Interviewer: A tyrosine on a short helix, right beside an aspartate, marks this site on a structural protein from an unclassified Caudoviricetes virus. The binder is an antibody Fv, numbered sequentially along each chain.

Target: MSETLSVKRYIQASEIDDTLSDYIGRTFIVKRNGITTAVTLDKVKTNKIYLKRMGDRQDGFSLPRAEFGKYYQLAP

Starting design: VH: EVKLVESGGGLVKPGGSLKLSCAASGFTFDIYRMSWVRQTPEKRLEWVATILPRPNKIYSLDSVKGRFTFFRDNARNTLYLQMSSLRSEDTAMYFCSRGSFGASMEYWGQGTLVTVSS VL: DVLMTQTPLSLPVGLGDQASISCRSSQSLLDDQGFTLLEWYLQKPGQSPKLLIYKVSNRASGVPDRFSGSGSGTDFTLKISRVEAEDLGVYYCFQRLPGSSTFGGGTKLEIK

Predicted structure:
């Protein structure tokens, strides 16, 4: 067994808010009412986050940055 | 505990090549910004490259473009620096570093020495 | 490229004194998200560099509160309120705007 065991966990978007632009193009998830939705981080602005749905290149949306931090997690 | 160990340094003639490694442990490798920094014999620090935690996004010092190739091997938790066409000004102690969720370079290795001399 | 100029190059101080180190950038370090991307590092003799401050004024984990950073735009200052022997070494400012990053030339803090 390798001594380099790593435990993957979902990182809350609020934990990485200070450096969120590093993750543009990465997948984030949100879980609501038992449903997990995956999105791609598209753009990061001072008070807004722009997202794209997974597998749907034209279906973008935005939300307040604080709301993104509260509900979304970086997928492993 | 977070640990970074550089290796692969040595003495090489101008025009030569070396491959440096930075073995990482104690953290989830693929979610952090990683950087190479070198320290010259005059003790000046010089940023060399940053490898972002997303595929193929690398910033590097203009003077090393075309000569240095950087890649991140997430399966092996190792950062690599392939140097070619080495020059005397590339002589330095080479450090790798891992960012935090707010800063560029929170953890550093001990460095590996590269000497380019005739 | 962003030029980072530190002053002074050498700073002799007495133990317990305040120390102040200046860093000036050739262009604003404010990014398009409103963050100012300026960091401070300390390298003690024989050691690797160590992060002290990020985003101008945020202390890294384990850094004592006698270290403080301030500034905006192109002018930045690191202050040590009461210098201790363990604070000796070379201090570097660092800019990390997207793209190329740059260190300052360093300021050596030493006991007079």
């Amino acid at each position: 067994m390798s001594e380099t065991l790593s435990v993957k966990r979902y990182i809350q978007a609020s934990e990485i808010d200070d450096t969120l632009s590093d993750y543009i193009g990465r997948t984030f998830i949100v879980k609501r009412n038992g449903i997990t939705t995956a999105v791609t981080l598209d753009k990061v602005k001072t008070n807004k986050i722009y997202l794209k749905r997974m597998g749907d290149r034209q279906d973008g949306f935005s939300l307040p940055r604080a709301e993104f931090g509260k509900y979304y997690q970086l997928a492993p | 505990e977070v640990k970074l160990v550089e290796s692969g340094g040595g003495l090489v003639k101008p025009g030569g090549s070396l491959k440096l490694s930075c073995a990482a442990s104690g953290f989830t490798f693929d979610i952090y910004r990683m950087s190479w920094v070198r320290q010259t014999p005059e003790k000046r620090l010089e940023w060399v490259a940053t490898i972002l935690p997303r595929p193929n996004k690398i910033y590097s010092l203009d003077s090393v473009k075309g000569r240095f190739t950087f890649f991140r091997d997430n399966a092996r938790n190792t950062l690599y620096l392939q140097m070619s066409s080495l020059r005397s000004e590339d002589t330095a102690m080479y450090f790798c570093s891992r960012g935090s969720f707010g800063a560029s370079m929170e953890y550093w290795g001990q460095g590996t020495l590269v000497t380019v001399s005739s | 490229d962003v030029l980072m100029t530190q002053t002074p190059l050498s700073l002799p101080v007495g133990l317990g004194d305040q120390a102040s180190i200046s860093c000036r950038s050739s262009q604003s370090l404010l990014d398009d998200q409103g963050f100012t991307l300026l960091e401070w590092y300390l390298q003690k003799p024989g050691q690797s560099p160590k992060l002290l401050i990020y985003k101008v004024s945020n202390r890294a984990s384990g850094v004592p509160d006698r270290f403080s950073g301030s500034g905006s735009g192109t002018d930045f200052t690191l202050k040590i309120s009461r210098v201790e022997a363990e604070d000796l070494g070379v201090y570097y400012c660092f800019q990390r705007l997207p793209g190329s990053s740059t260190f300052g030339g360093g300021t050596k803090l030493e006991i007079k």

How do they meet?

Designer: Heavy P53 rests on that pair, target Y23 and D22, and heavy R33 forms a salt bridge with D22. Heavy I31 and F101 cover a hydrophobic patch around target I11, while the light chain reaches target D18, T46 and R65. All structures and outcomes here are a model's predictions, plausible but untested by experiment.

Interviewer: What happens with heavy R33L + heavy L52T + light Q33A?

Designer: Predicted affinity decreases sharply, and the model cannot place the mutant reliably. Leucine cannot keep the salt bridge to target D22, nor alanine the side-chain hydrogen bonds to target S21 and R65. Heavy L52 only grazes D22 in the parent. The blame cannot be divided among the mutations.

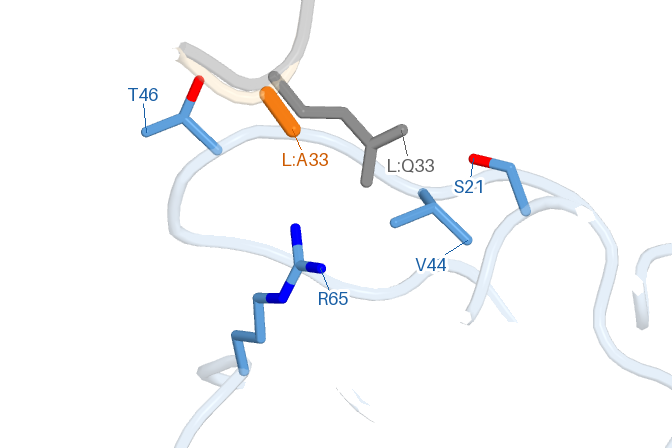
Light Q33A, overlaid on the parent's pose, with the old side chain gray, the new one orange and target S21, V44, T46 and R65 blue. Each close-up shows one of several predicted models, with close polar atoms joined by dashes; a bond that most other predictions lack is treated as absent in the text.

Interviewer: And heavy R54T + light K55E + light R96L?

Designer: It is a far poorer predicted binder, with no dependable pose. In the parent, heavy R54 lies against target I24 and R26, light R96 brushes target T19, and light K55 pairs with target D18. Glutamate could turn that pairing into repulsion, though its effect is not isolated.

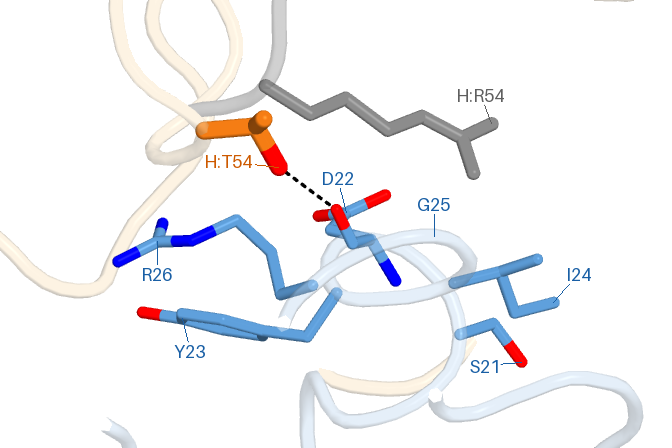
Heavy R54T, with target S21 through R26.

Interviewer: What about heavy L52K + heavy M105F + light Q33N?

Designer: Computed binding goes down, and the pose is uncertain. Asparagine may be too short for light Q33's hydrogen bonds. But heavy M105, which has no stable target contact, and heavy L52 change too, so the cause stays open.

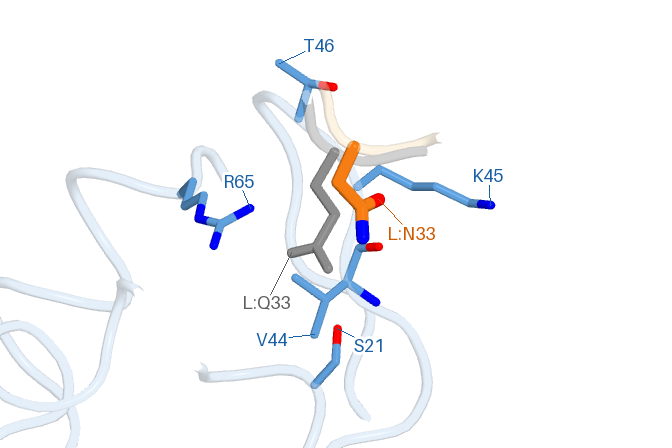
Light Q33N, overlaid on the parent's pose, with target S21, V44, K45, T46 and R65.

Interviewer: What does heavy G102K do?

Designer: It is predicted to strengthen binding, and the mutant becomes the parent. Glycine in CDR-H3 hardly reaches target D18 and T19, whereas lysine lies along D18 and forms a salt bridge, a likely source of the gain. Light K55 loses its packing against D18 but keeps its own bridge, and heavy L52 settles against target D22.

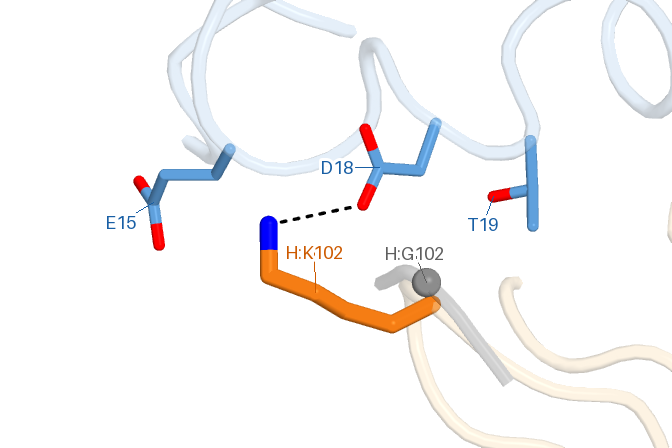
Heavy G102K, with target E15, D18 and T19.

Interviewer: How about light D32L?

Designer: Predicted affinity decreases. Either residue makes a backbone hydrogen bond to target T46, but neighbouring light Q33 loses its bond to target S21. Perhaps leucine suits this polar edge of CDR-L1 less well.

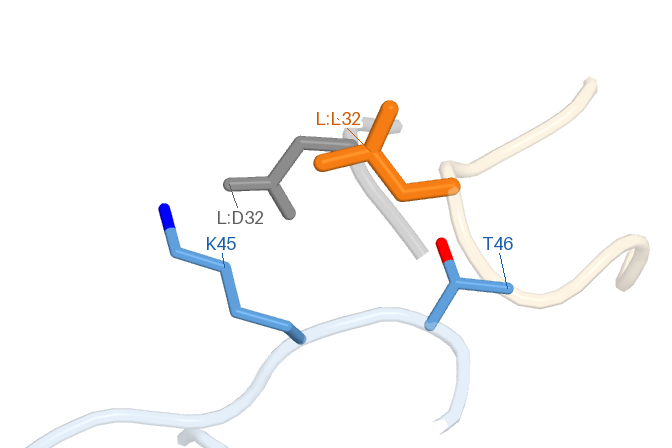
Light D32L, with target K45 and T46.

Interviewer: And heavy I31Q + heavy A103H + light K55N?

Designer: Computed binding goes down steeply, leaving no trustworthy pose. A polar side chain replaces the isoleucine against target I11 and L74, a bulky ring replaces the alanine near target T19, and light K55's charge beside target D18 disappears. Any of these could contribute.

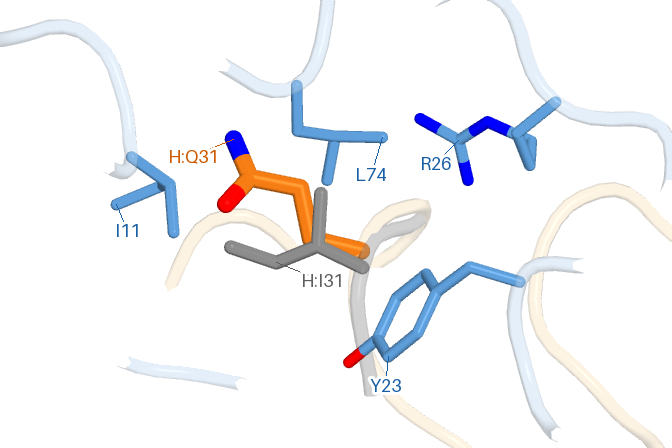
Heavy I31Q, overlaid on the parent's pose, with target I11, Y23, R26 and L74.

Interviewer: What comes of heavy F101Y?

Designer: A much poorer predicted binder, which the model cannot position with confidence. Phenylalanine nestles against target I11, E15 and I16, with its backbone bonded to T19. Tyrosine adds only a hydroxyl, so I infer that this spot lacks room or a polar partner for it.

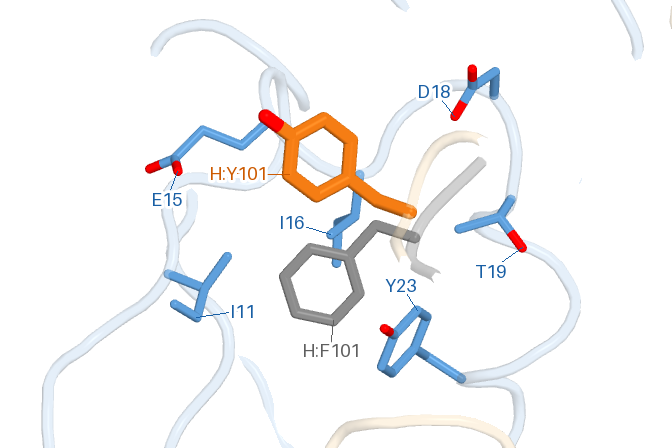
Heavy F101Y, with target I11, E15, I16, D18, T19 and Y23.

Interviewer: What about heavy T28Q + heavy I31V + heavy A103G?

Designer: Predicted affinity increases, making this the new parent. Threonine has no lasting contact, but glutamine reaches target K8 and hydrogen-bonds to the R9 backbone. Valine keeps the contacts with target I11, L74 and Y23, and glycine, like alanine, just skims T19. The pose shifts: heavy D30 gains a salt bridge to target K8, and heavy R54 bonds to the backbone of target S21, while light Q33 loses its bond to S21. The credit belongs to the combination.

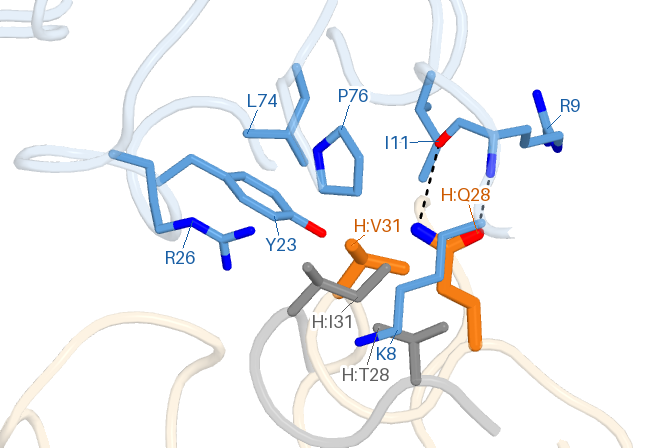
Heavy I31V and T28Q, with target K8, R9, I11, Y23, R26, L74 and P76.

Interviewer: And heavy V31M?

Designer: That is predicted to weaken binding. Methionine keeps valine's contacts and also reaches target P76, but heavy D30 loses its bridge to target K8. The longer side chain may nudge CDR-H1 out of place.

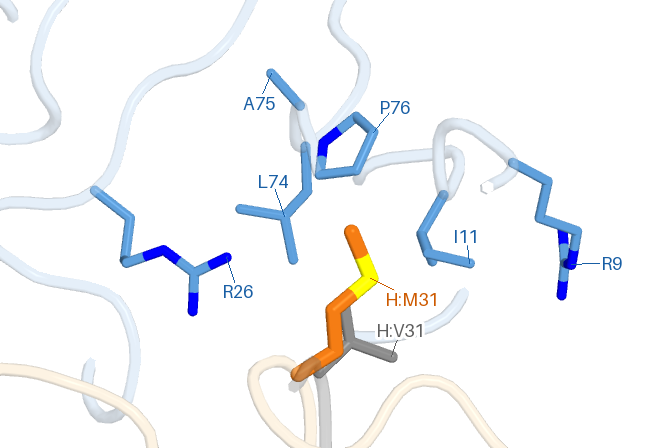
Heavy V31M, with target R9, I11, R26, L74, A75 and P76.

Interviewer: How does heavy P53Y fare?

Designer: Computed binding goes down a long way. Proline fits against target D22 and Y23, with a backbone bond to R26, while tyrosine only leans on R26. Heavy D30 loses its hold on R26, and heavy R54 its bond to target S21. New packing on target D17 and V44 evidently does not compensate.

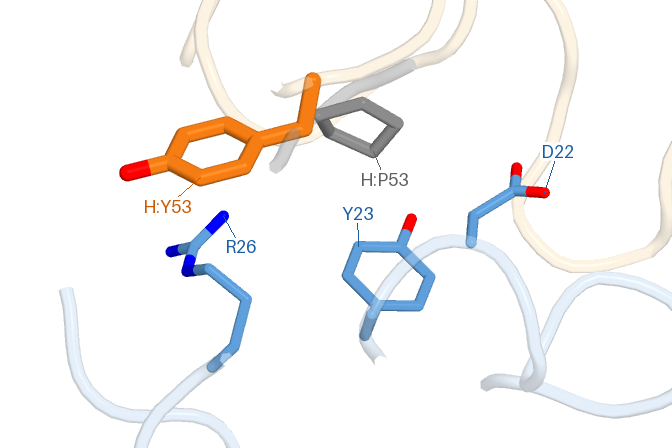
Heavy P53Y, with target D22, Y23 and R26.

Interviewer: What about heavy Q28E?

Designer: Predicted affinity decreases greatly. An acid might seem suited to target K8 and R9, yet glutamate scarcely meets K8 and loses the bond to the R9 backbone. That bond may need glutamine's amide as a donor.

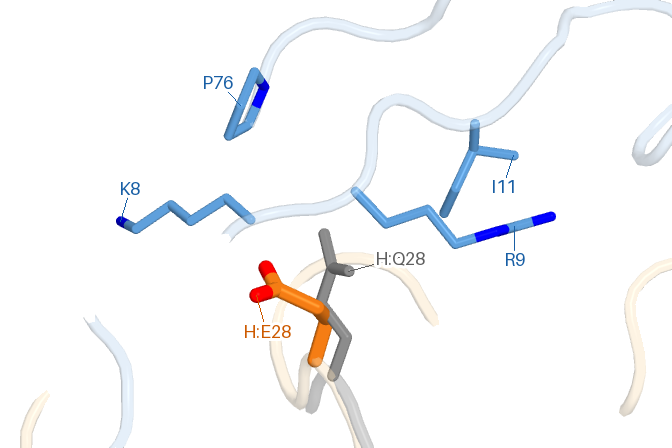
Heavy Q28E, with target K8, R9, I11 and P76.

Interviewer: And light F35H?

Designer: The mutant is a better predicted binder and takes over as parent. Phenylalanine presses against target D18, whereas histidine makes only glancing contact, and light Q33 gains a hydrogen bond to target D17. A smaller, more polar ring may suit this acidic loop.

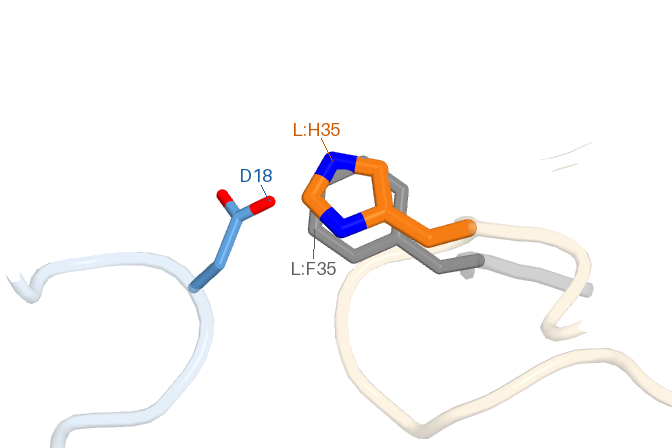
Light F35H, with target D18.

Interviewer: What does heavy R54V do?

Designer: Computed binding is about level, so the parent stays. Arginine bonds to the backbone of target S21 and lies against D22 and I24, while valine rests on Y23 and R26. One set of contacts apparently substitutes for the other.

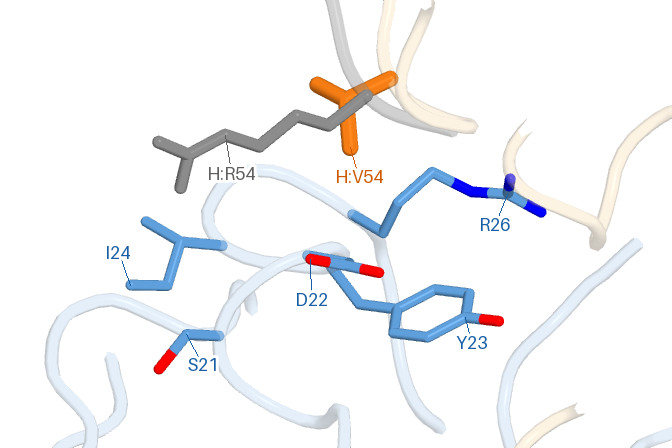
Heavy R54V, with target S21, D22, Y23, I24 and R26.

Interviewer: How about heavy P53N?

Designer: It is a poorer predicted binder. Asparagine only brushes target D22 and R26, giving up the packing on Y23 and the backbone bond. Since tyrosine also loses these, proline's compact, rigid ring probably matters.

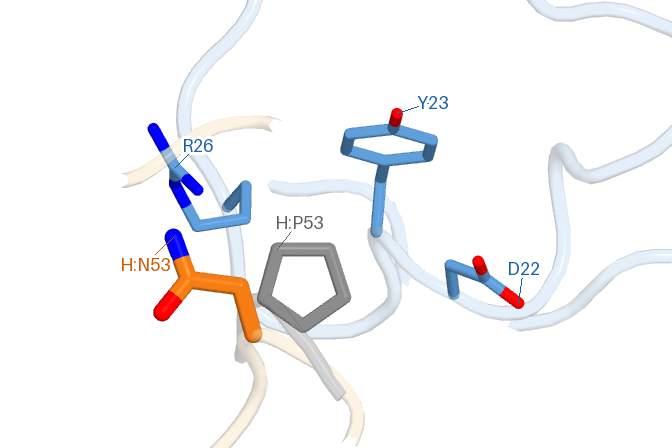
Heavy P53N, with target D22, Y23 and R26.

Interviewer: And heavy F101T?

Designer: The mutation is predicted to weaken binding. Threonine keeps target I16 and T19 and bonds to the E15 backbone, but no longer covers I11. Light Q33 also loses its bond to target D17. Together with the tyrosine result, this suggests a need for a well-fitted nonpolar side chain.

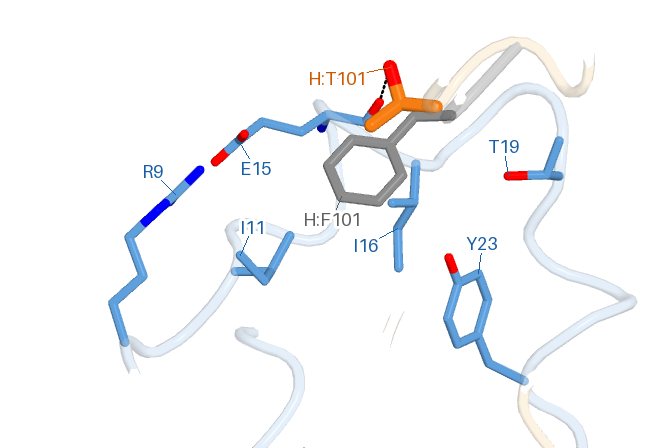
Heavy F101T, with target R9, I11, E15, I16, T19 and Y23.

Interviewer: What about heavy L52M?

Designer: Predicted affinity is essentially unchanged, and the parent is kept. Methionine sits against target D22 as leucine does. Heavy R54 loses its bond to target S21, which, as with R54V, seems dispensable.

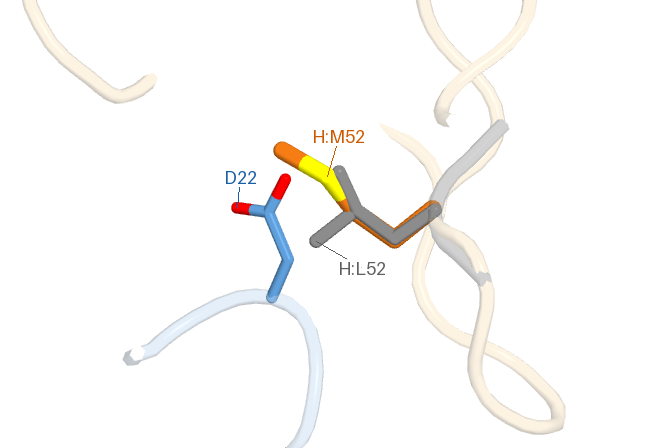
Heavy L52M, with target D22.

Interviewer: Which design comes out best overall?

Designer: The one carrying heavy T28Q + I31V + G102K + A103G and light F35H. It is a far better predicted binder than the start, with a confidently modelled interface.

Final design: VH: EVKLVESGGGLVKPGGSLKLSCAASGFQFDVYRMSWVRQTPEKRLEWVATILPRPNKIYSLDSVKGRFTFFRDNARNTLYLQMSSLRSEDTAMYFCSRGSFKGSMEYWGQGTLVTVSS VL: DVLMTQTPLSLPVGLGDQASISCRSSQSLLDDQGHTLLEWYLQKPGQSPKLLIYKVSNRASGVPDRFSGSGSGTDFTLKISRVEAEDLGVYYCFQRLPGSSTFGGGTKLEIK

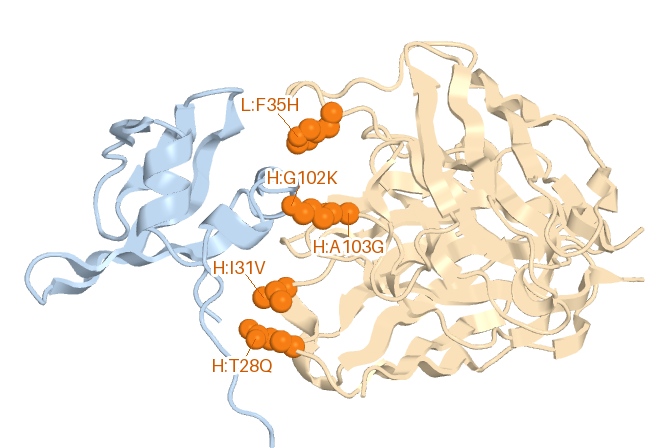
The whole final complex, with the target pale blue, the binder pale orange and side chains that differ from the start as orange spheres.

Interviewer: So what does this target want from a binder?

Designer: The predictions favor phenylalanine at heavy 101 and a compact hydrophobe at heavy 31 over the target's I11 patch, with proline at heavy 53 against D22 and Y23. They favor lysine at heavy 102 for target D18, a neutral amide at heavy 28 for K8 and R9, and histidine over phenylalanine at light 35. Salt bridges from heavy D30, heavy R33 and light K55, and hydrogen bonds from light Q33, complete the modelled interface, though none is tested alone. Heavy 52 accepts methionine and heavy 54 valine.

The predictions argue against a hydroxyl at heavy 101, a long side chain at heavy 31, an acid at heavy 28, leucine at light 32, and trading the heavy 53 proline for a bulky or polar residue.